A tyrosine, aromatic yet able to hydrogen-bond, sits on a strand of our target, the head decoration protein from Enterobacteriaceae, with charged loops nearby.

Target sequence: MSFNDLIRASVVCYAADGILQDSLIKLDAGISTDLPVGAVVDEDGESAASTGSIAYVLVEPAKAGDKYLIVANPVMVVLNAEALETSLDHASVVATLLAKGYVFADYGTVALRTT

Starting minibinder, 87 residues: SVVNINGSFRKDGVQSALQIRLTRFELLSENALRARAEMVHYLADGSEEYYNATVTIYRDGRVEVEATNMTDDAREALKDVLKRKAQ

Structure prediction before any mutation:
């Protein structure tokens, strides 16, 4: 969100649900490892070990011991598939995230990469 | 209009997080915007602190916070998150 986006909000009289690009996730236990932006994690904030366990994508870096994660909101965020941090097959991760309502930049050209 | 902002904050290796609801926008100039900020500060021990403030956000990235009952830590966190999220 930019300063110009805030200016627009100040002068446009909308039915305002506001701009919400991320969500705050509260965890019971701190995460076990440092995680970069784009980390693909399960509901506990651990690197997802399977596509079925995928819950979130980080939009801020996290440190071991953190109990609060800032994650992408599927409604408002466009992802770069090449920036995802995962040990899983990238095409499978992208397919899973698409099914969960996430949107990707250059969708047709990026979704099949494994690197 | 309502703008919701979430952000992590870290000081001296200790993490906290903020949820901020900005309302009542007032355009002061082409370079300065004022708003009411309602925030929840989630602390490392799991406790939650609630604050209201008036914030002034500048195009150059500066943030000013006016509040009567906000701790120094909460004020610093609010400035940091707004500065990063508003560019």
């Amino acid at each position: 969100m930019s300063f110009n986006d805030l200016i627009r909000a100040s002068v446009v009289c909308y039915a305002a649900d506001g701009i919400l690009q991320d969500s705050l996730i509260k965890l019971d236990a701190g995460i076990s490892t440092d995680l970069p932006v784009g980390a693909v994690v399960d509901e506990d904030g651990e690197s997802a070990a399977s596509t079925g366990s995928i819950a979130y994508v980080l939009v801020e870096p996290a440190k071991a011991g953190d109990k609060y994660l800032i994650v992408a909101n599927p409604v408002m965020v466009v992802l770069n598939a090449e920036a995802l941090e995962t040990s899983l097959d990238h095409a499978s991760v992208v397919a899973t995230l698409l099914a969960k309502g996430y949107v990707f930049a250059d969708y047709g050209t990026v979704a099949l990469r494994t690197t | 209009s309502v703008v919701n902002i979430n952000g992590s904050f870290r000081k001296d290796g200790v993490q906290s997080a903020l949820q901020i609801r900005l309302t009542r926008f007032e355009l002061l100039s082409e370079n300065a915007l004022r708003a009411r900020a309602e925030m929840v500060h989630y602390l490392a021990d799991g406790s939650e602190e609630y604050y209201n403030a008036t914030v002034t956000i500048y195009r150059d990235g500066r943030v000013e916070v006016e509040a009567t009952n906000m701790t120094d830590d909460a004020r610093e966190a609010l400035k940091d998150v707004l500065k990063r999220k508003a560019q």

Every structure and outcome here is computed, with nothing measured at the bench. That tyrosine is the target's Tyr68. Each variant edits the best binder so far, called the incumbent.

Problem: Binder Ala17 rests on target Leu24 and Tyr68, and Asn31 grazes target Phe3. Binder Glu48 forms a salt bridge with target Lys26, as Lys85 does with target Asp22 and Glu60. How does A17F+N31I+E48Y+K85L fare?

Solution: It comes out far behind in the prediction, with no reliable placement on the target. Removing the paired charges is one plausible cause.

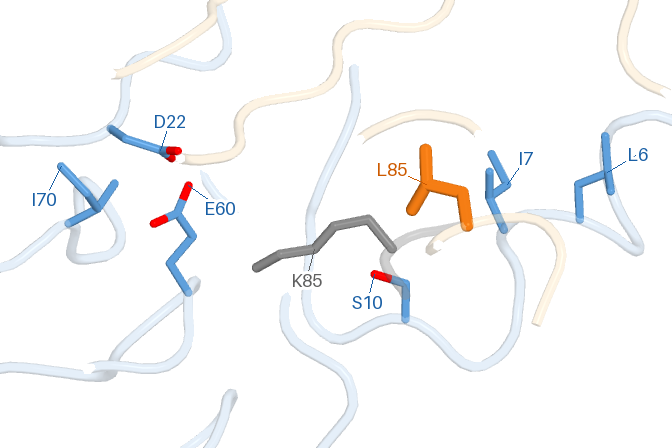
K85L near target Asp22 and Glu60, with the old side chain gray, the new one orange and target residues blue. Here and below, any dashes link polar atoms that lie close in one sampled model; the text follows the consensus of the predictions, so the two can differ.

Problem: On the binder's first strand, Gly7 brushes target Glu60 and Ile70, and Ser8's backbone hydrogen-bonds to that glutamate. What does G7R+S8Y do?

Solution: The variant falls far behind, and its pose is uncertain. Two large side chains may crowd a strand that lies close to the target.

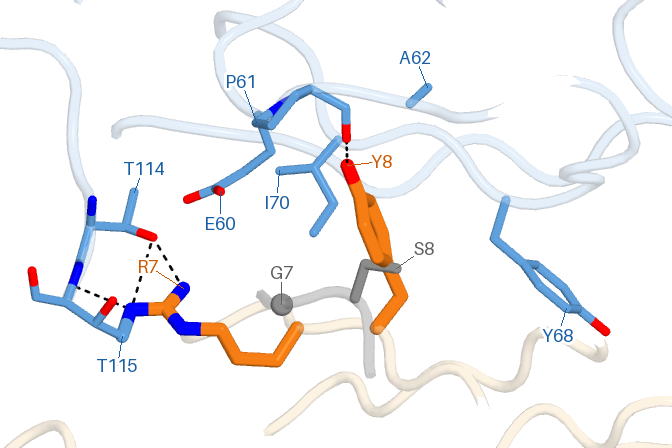
G7R+S8Y beside target Glu60, Pro61 and Ile70.

Problem: Binder Arg10 lies against target Lys63 and pairs with target Asp66. Ser8 has its backbone bond to target Glu60. What about S8M+R10D?

Solution: It comes out behind. Met8 keeps the bond and reaches target Ile70, while Asp10 pairs with Lys63. These gains may not repay losing the Asp66 bridge and packing elsewhere on target Leu24 and Lys26.

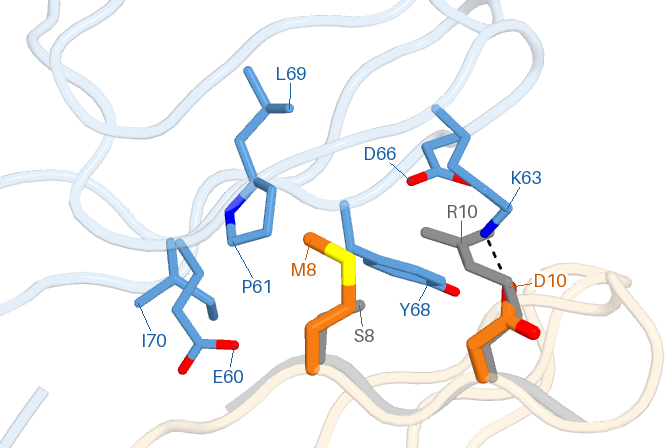
S8M+R10D among target Glu60, Lys63, Asp66 and Ile70.

Problem: R10G+L43Y replaces the same arginine along with Leu43, whose backbone bonds to target Tyr68. Which way does the prediction move?

Solution: The variant lands behind. Tyr43 preserves the backbone bond, but Gly10 makes no lasting contact, suggesting that the arginine is missed.

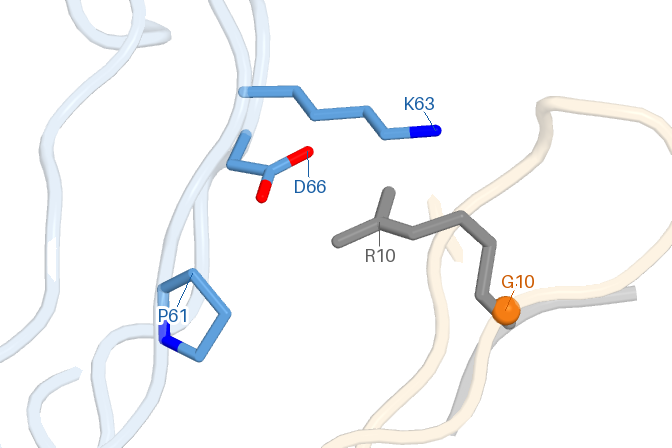
R10G near target Pro61, Lys63 and Asp66.

Problem: Binder Leu33 touches target Phe3 and Leu6, and Ser8 holds target Glu60 through its backbone. How does S8A+L33M compare?

Solution: It comes out ahead and becomes the incumbent. Ala8 retains the backbone bond, which needs no hydroxyl, and Met33 settles against target Ile7 and Ser10. Either edit could be responsible.

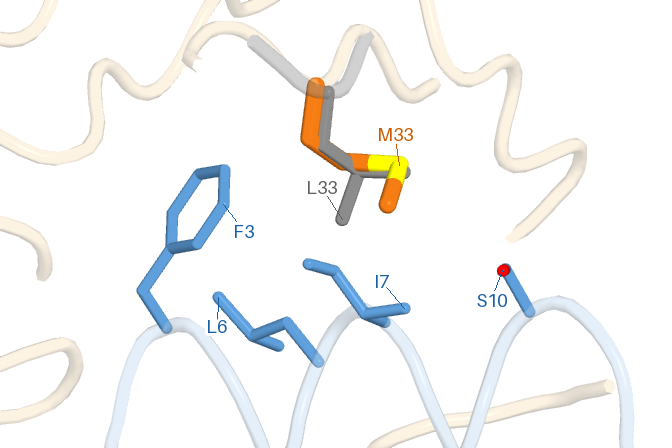
L33M with target Phe3, Leu6, Ile7 and Ser10.

Problem: Binder Ala32 skims target Phe3, and Ala86 makes backbone bonds with target Met1 and Phe3. What follows from A32F+A86Y?

Solution: The prediction is about level, so the incumbent stays. Phe32 finds no steady partner and Tyr86 only grazes target Tyr14. The bonds to the target's N-terminus appear dispensable.

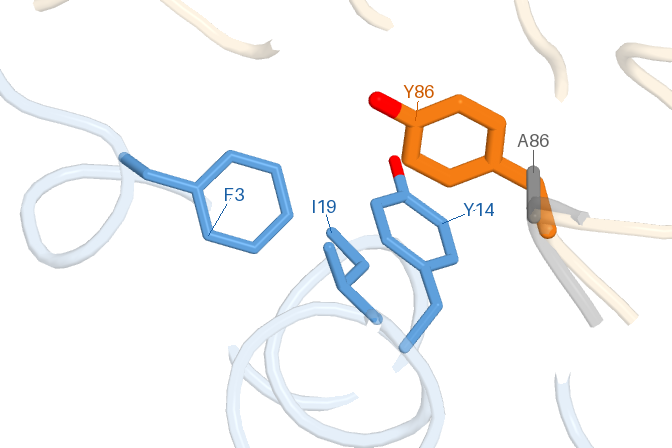
A86Y near target Phe3, Tyr14 and Ile19, with the old binder overlaid on the new pose.

Problem: With binder Met33 on target Ile7 and Ser10, and Ala86 bonded to the target's N-terminus, what does M33W+A86V bring?

Solution: This variant pulls ahead, and both edits carry forward. The pose shifts, and neither new residue steadily touches the target, so their contacts do not explain the gain.

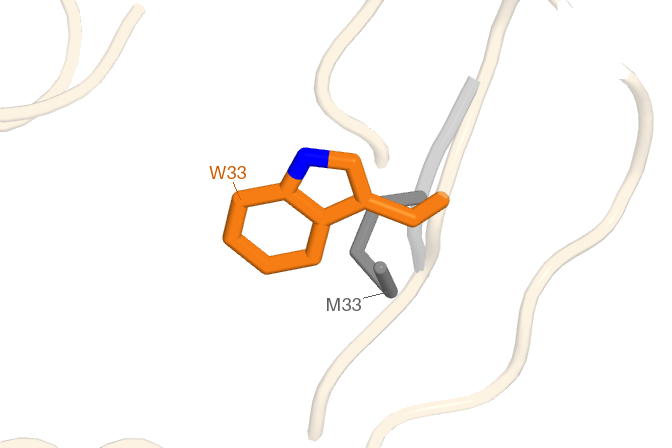
M33W, with the old binder overlaid on the new pose and no target residue near enough to draw.

Problem: Binder Gly7 still brushes target Glu60 and Ile70, while Tyr50, on the binder's fifth strand, has no lasting target contact. How does G7S+Y50L do?

Solution: It comes out far behind. Ser7 hydrogen-bonds to Glu60, but the pose moves and binder Arg84 loses its salt bridge to that residue. Perhaps Tyr50 supports the binder's own sheet.

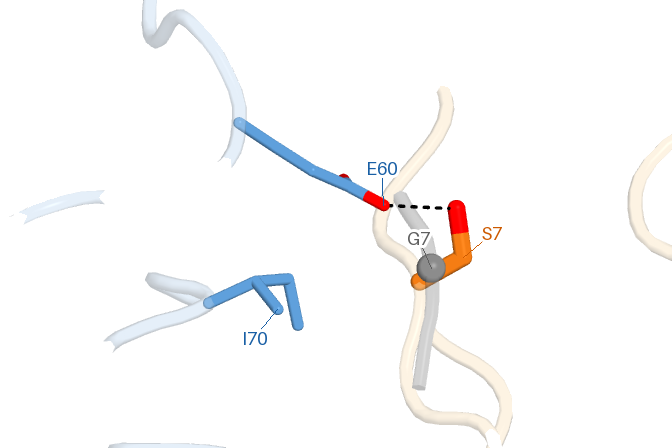
G7S beside target Glu60 and Ile70.

Problem: Binder Tyr42 lies on target Leu24, Lys26 and Tyr68. Binder Leu43 bonds to Tyr68 by its backbone, Gly46 grazes it, and Gly7 is as before. What of G7S+Y42K+L43F+G46D?

Solution: The prediction puts it ahead, making it the incumbent. In a shifted pose, Ser7 bonds to target Glu60, Lys42 covers Leu24 and Tyr68, and Phe43 keeps the backbone bond. Asp46 takes over the Lys26 salt bridge from binder Glu48. The new polar pairings may help, though no edit is isolated. Evidently G7S can appear in both a gain and a loss.

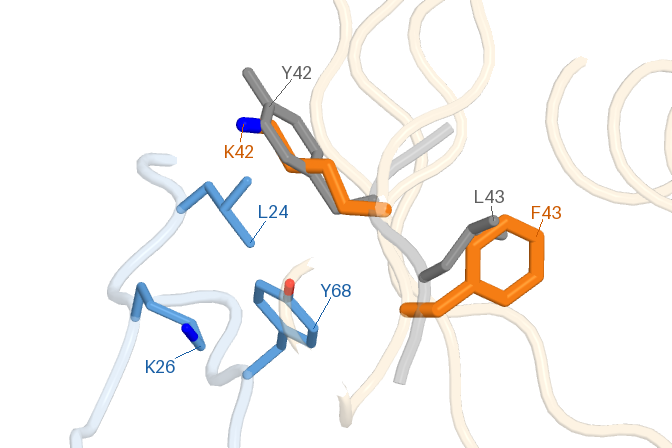
Y42K+L43F with target Leu24, Lys26 and Tyr68.

Problem: Binder Ala8 bonds to target Glu60, Arg10 pairs with target Asp66, Ala17 meets target Leu24 and Tyr68, and Leu27 has no steady partner. Where does A8G+R10Y+A17L+L27R land?

Solution: Far behind. Gly8 keeps its bond, Arg27 stays unengaged, and Tyr10 trades the salt bridge for a hydrogen bond. Leu17 touches the same residues as alanine, but binder Gln19 and Lys42 leave Leu24, possibly displaced by its bulk.

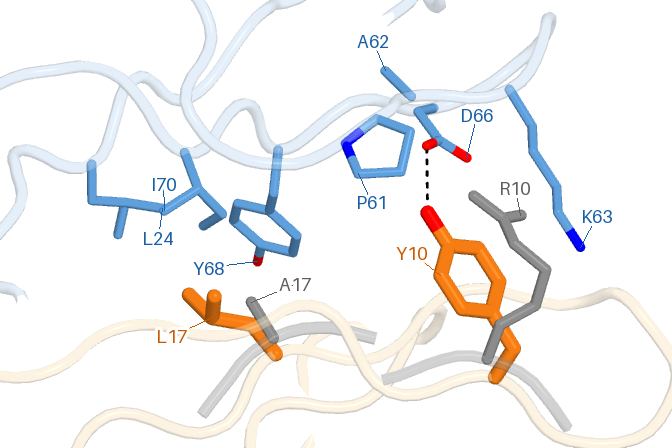
R10Y+A17L among target Leu24, Lys63, Asp66 and Tyr68.

Problem: Binder Ile5 just reaches target Leu20, and Ala8 has its backbone bond to target Glu60. What happens with I5Y+A8K?

Solution: The variant drops far behind. Tyr5 adds little contact, while Lys8 engages target Pro61, Asp66 and Ile70. As the pose shifts, binder Ser7 and Gln15 lose their bonds to Glu60 and Asp66, respectively. The lysine may be disrupting an existing network.

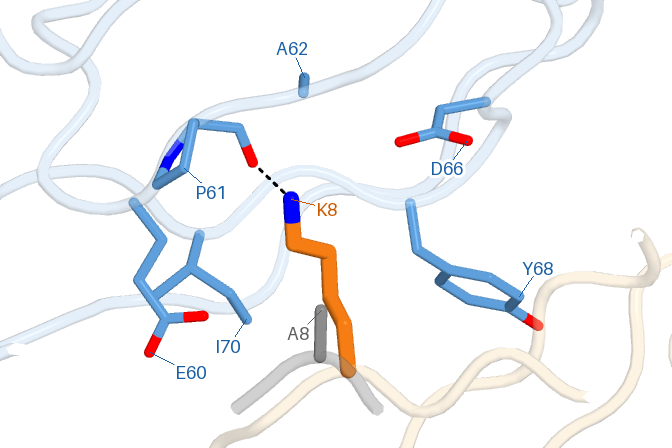
A8K near target Glu60, Pro61, Asp66 and Ile70.

Problem: A8H+A17W puts rings in place of the alanines at target Glu60 and at target Leu24 and Tyr68. How is it received?

Solution: It finishes far behind. His8 adds a bond to Glu60, and Trp17 spreads over target Asp66, Tyr68 and Ile70. However, binder Arg10 loses its salt bridge and sits near the like charge of target Lys63. The rings probably push the binder out of position.

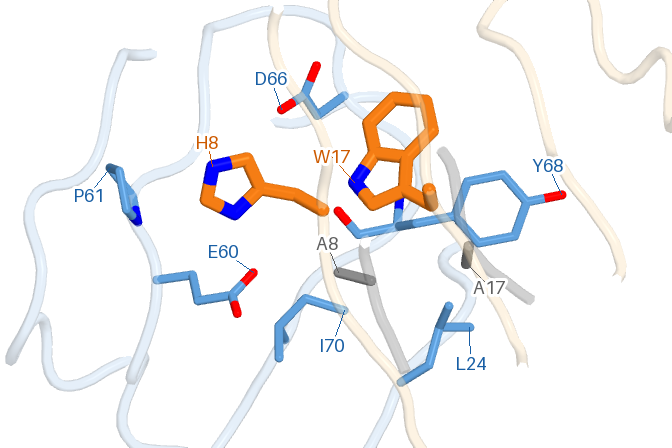
A8H+A17W with target Leu24, Glu60, Asp66 and Tyr68.

Problem: Binder Gln15 hydrogen-bonds to target Asp66 and the backbones of target Lys67 and Tyr68. Binder Phe43 also bonds to Tyr68, while Arg10 and Arg84 pair with target Asp66 and Glu60, respectively. What does R10L+Q15M+F43W+R84P do?

Solution: The prediction leaves it far behind, without a dependable pose. Nonpolar side chains cannot supply those polar links, and proline may also distort the binder's helix.

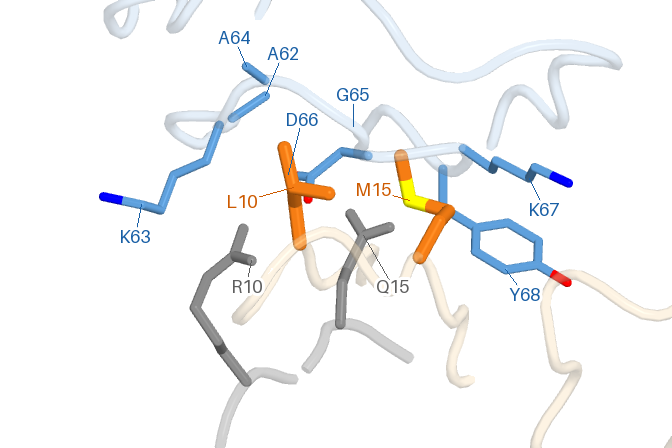
R10L+Q15M near target Lys63, Asp66 and Tyr68, with the variant overlaid on the incumbent's pose.

Problem: Binder Asn4, Ala8, Gln15 and Asp46 contact target Gln21, Glu60, the Asp66–Tyr68 stretch and Lys26, respectively. How does N4S+A8M+Q15V+D46T compare?

Solution: It trails far behind, and its contacts cannot be read with confidence. Valine lacks glutamine's amide and threonine lacks aspartate's charge, and either loss could matter.

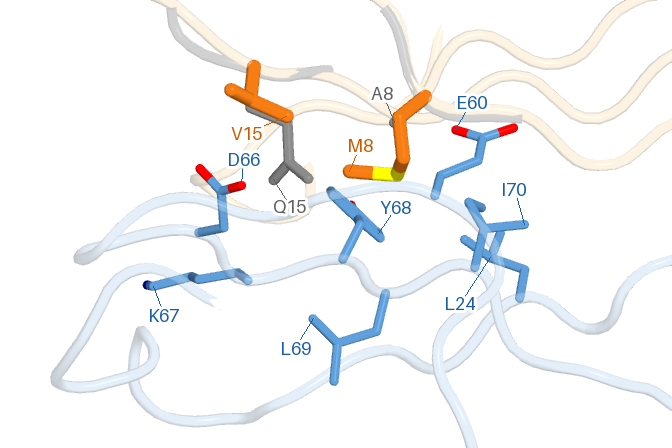
A8M+Q15V near target Glu60, Asp66 and Tyr68, with the variant overlaid on the incumbent's pose.

Problem: Binder Lys42 lies across target Leu24 and Tyr68, and Ala8 still bonds to target Glu60. What comes of A8N+K42W?

Solution: It comes out behind. Asn8 adds a bond to Glu60 and Trp42 keeps both packing partners, but binder Ala17 slips off Leu24. The shift may cost more than the added bond returns.

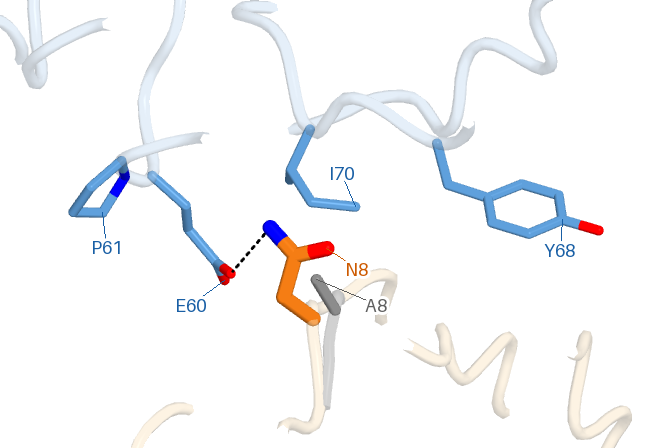
A8N beside target Glu60, Pro61 and Ile70.

Problem: S7Y+K42Y replaces the serine bonded to target Glu60 and returns the lysine on target Leu24 and Tyr68 to tyrosine. How does it fare?

Solution: This variant is far behind. Tyr42 keeps both partners, but Tyr7 merely brushes target Ile70, and binder positions 7 and 8 both lose their Glu60 bonds. Since earlier incumbents carry Tyr42, bulk at position 7 is the likelier cause.

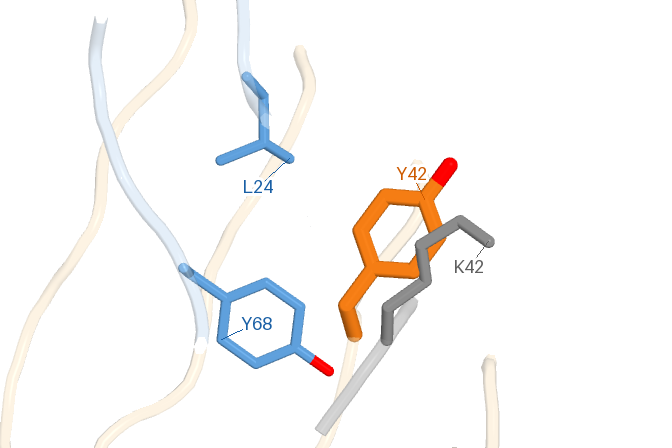
K42Y against target Leu24 and Tyr68.

The overall best design carries G7S+S8A+L33W+Y42K+L43F+G46D+A86V. It comes out far ahead of the start in the prediction, with a confidently modelled interface.

Final sequence: SVVNINSAFRKDGVQSALQIRLTRFELLSENAWRARAEMVHKFADDSEEYYNATVTIYRDGRVEVEATNMTDDAREALKDVLKRKVQ

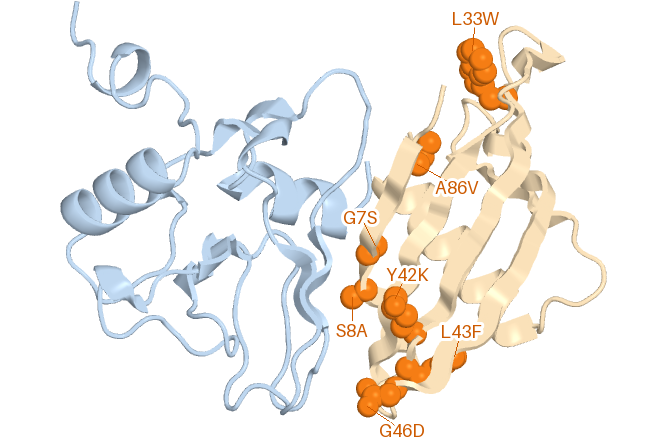
The final complex, with the target pale blue, the binder pale orange and side chains that differ from the start as orange spheres.

The predictions favor a binder sheet lying close over target Leu24 and Tyr68, ringed by matching polar groups. At the center, they favor a small residue at binder position 17, with the longer Gln19 and Lys42 alongside. Position 43 bonds through its backbone and accepts leucine or phenylalanine.

Around this patch, they favor binder Arg10 and Gln15 for the target's Asp66 loop, and an acid at binder position 46 for target Lys26. Target Glu60 is best met by the binder's small Ser7 and Ala8 and its positive Arg84 and Lys85, the last also pairing with target Asp22.

The predictions discourage bulk at binder positions 7, 8 and 17, and removal of those polar partners. Because every variant combines edits, these preferences are inferred, but new contacts repeatedly fail to pay when established ones are lost.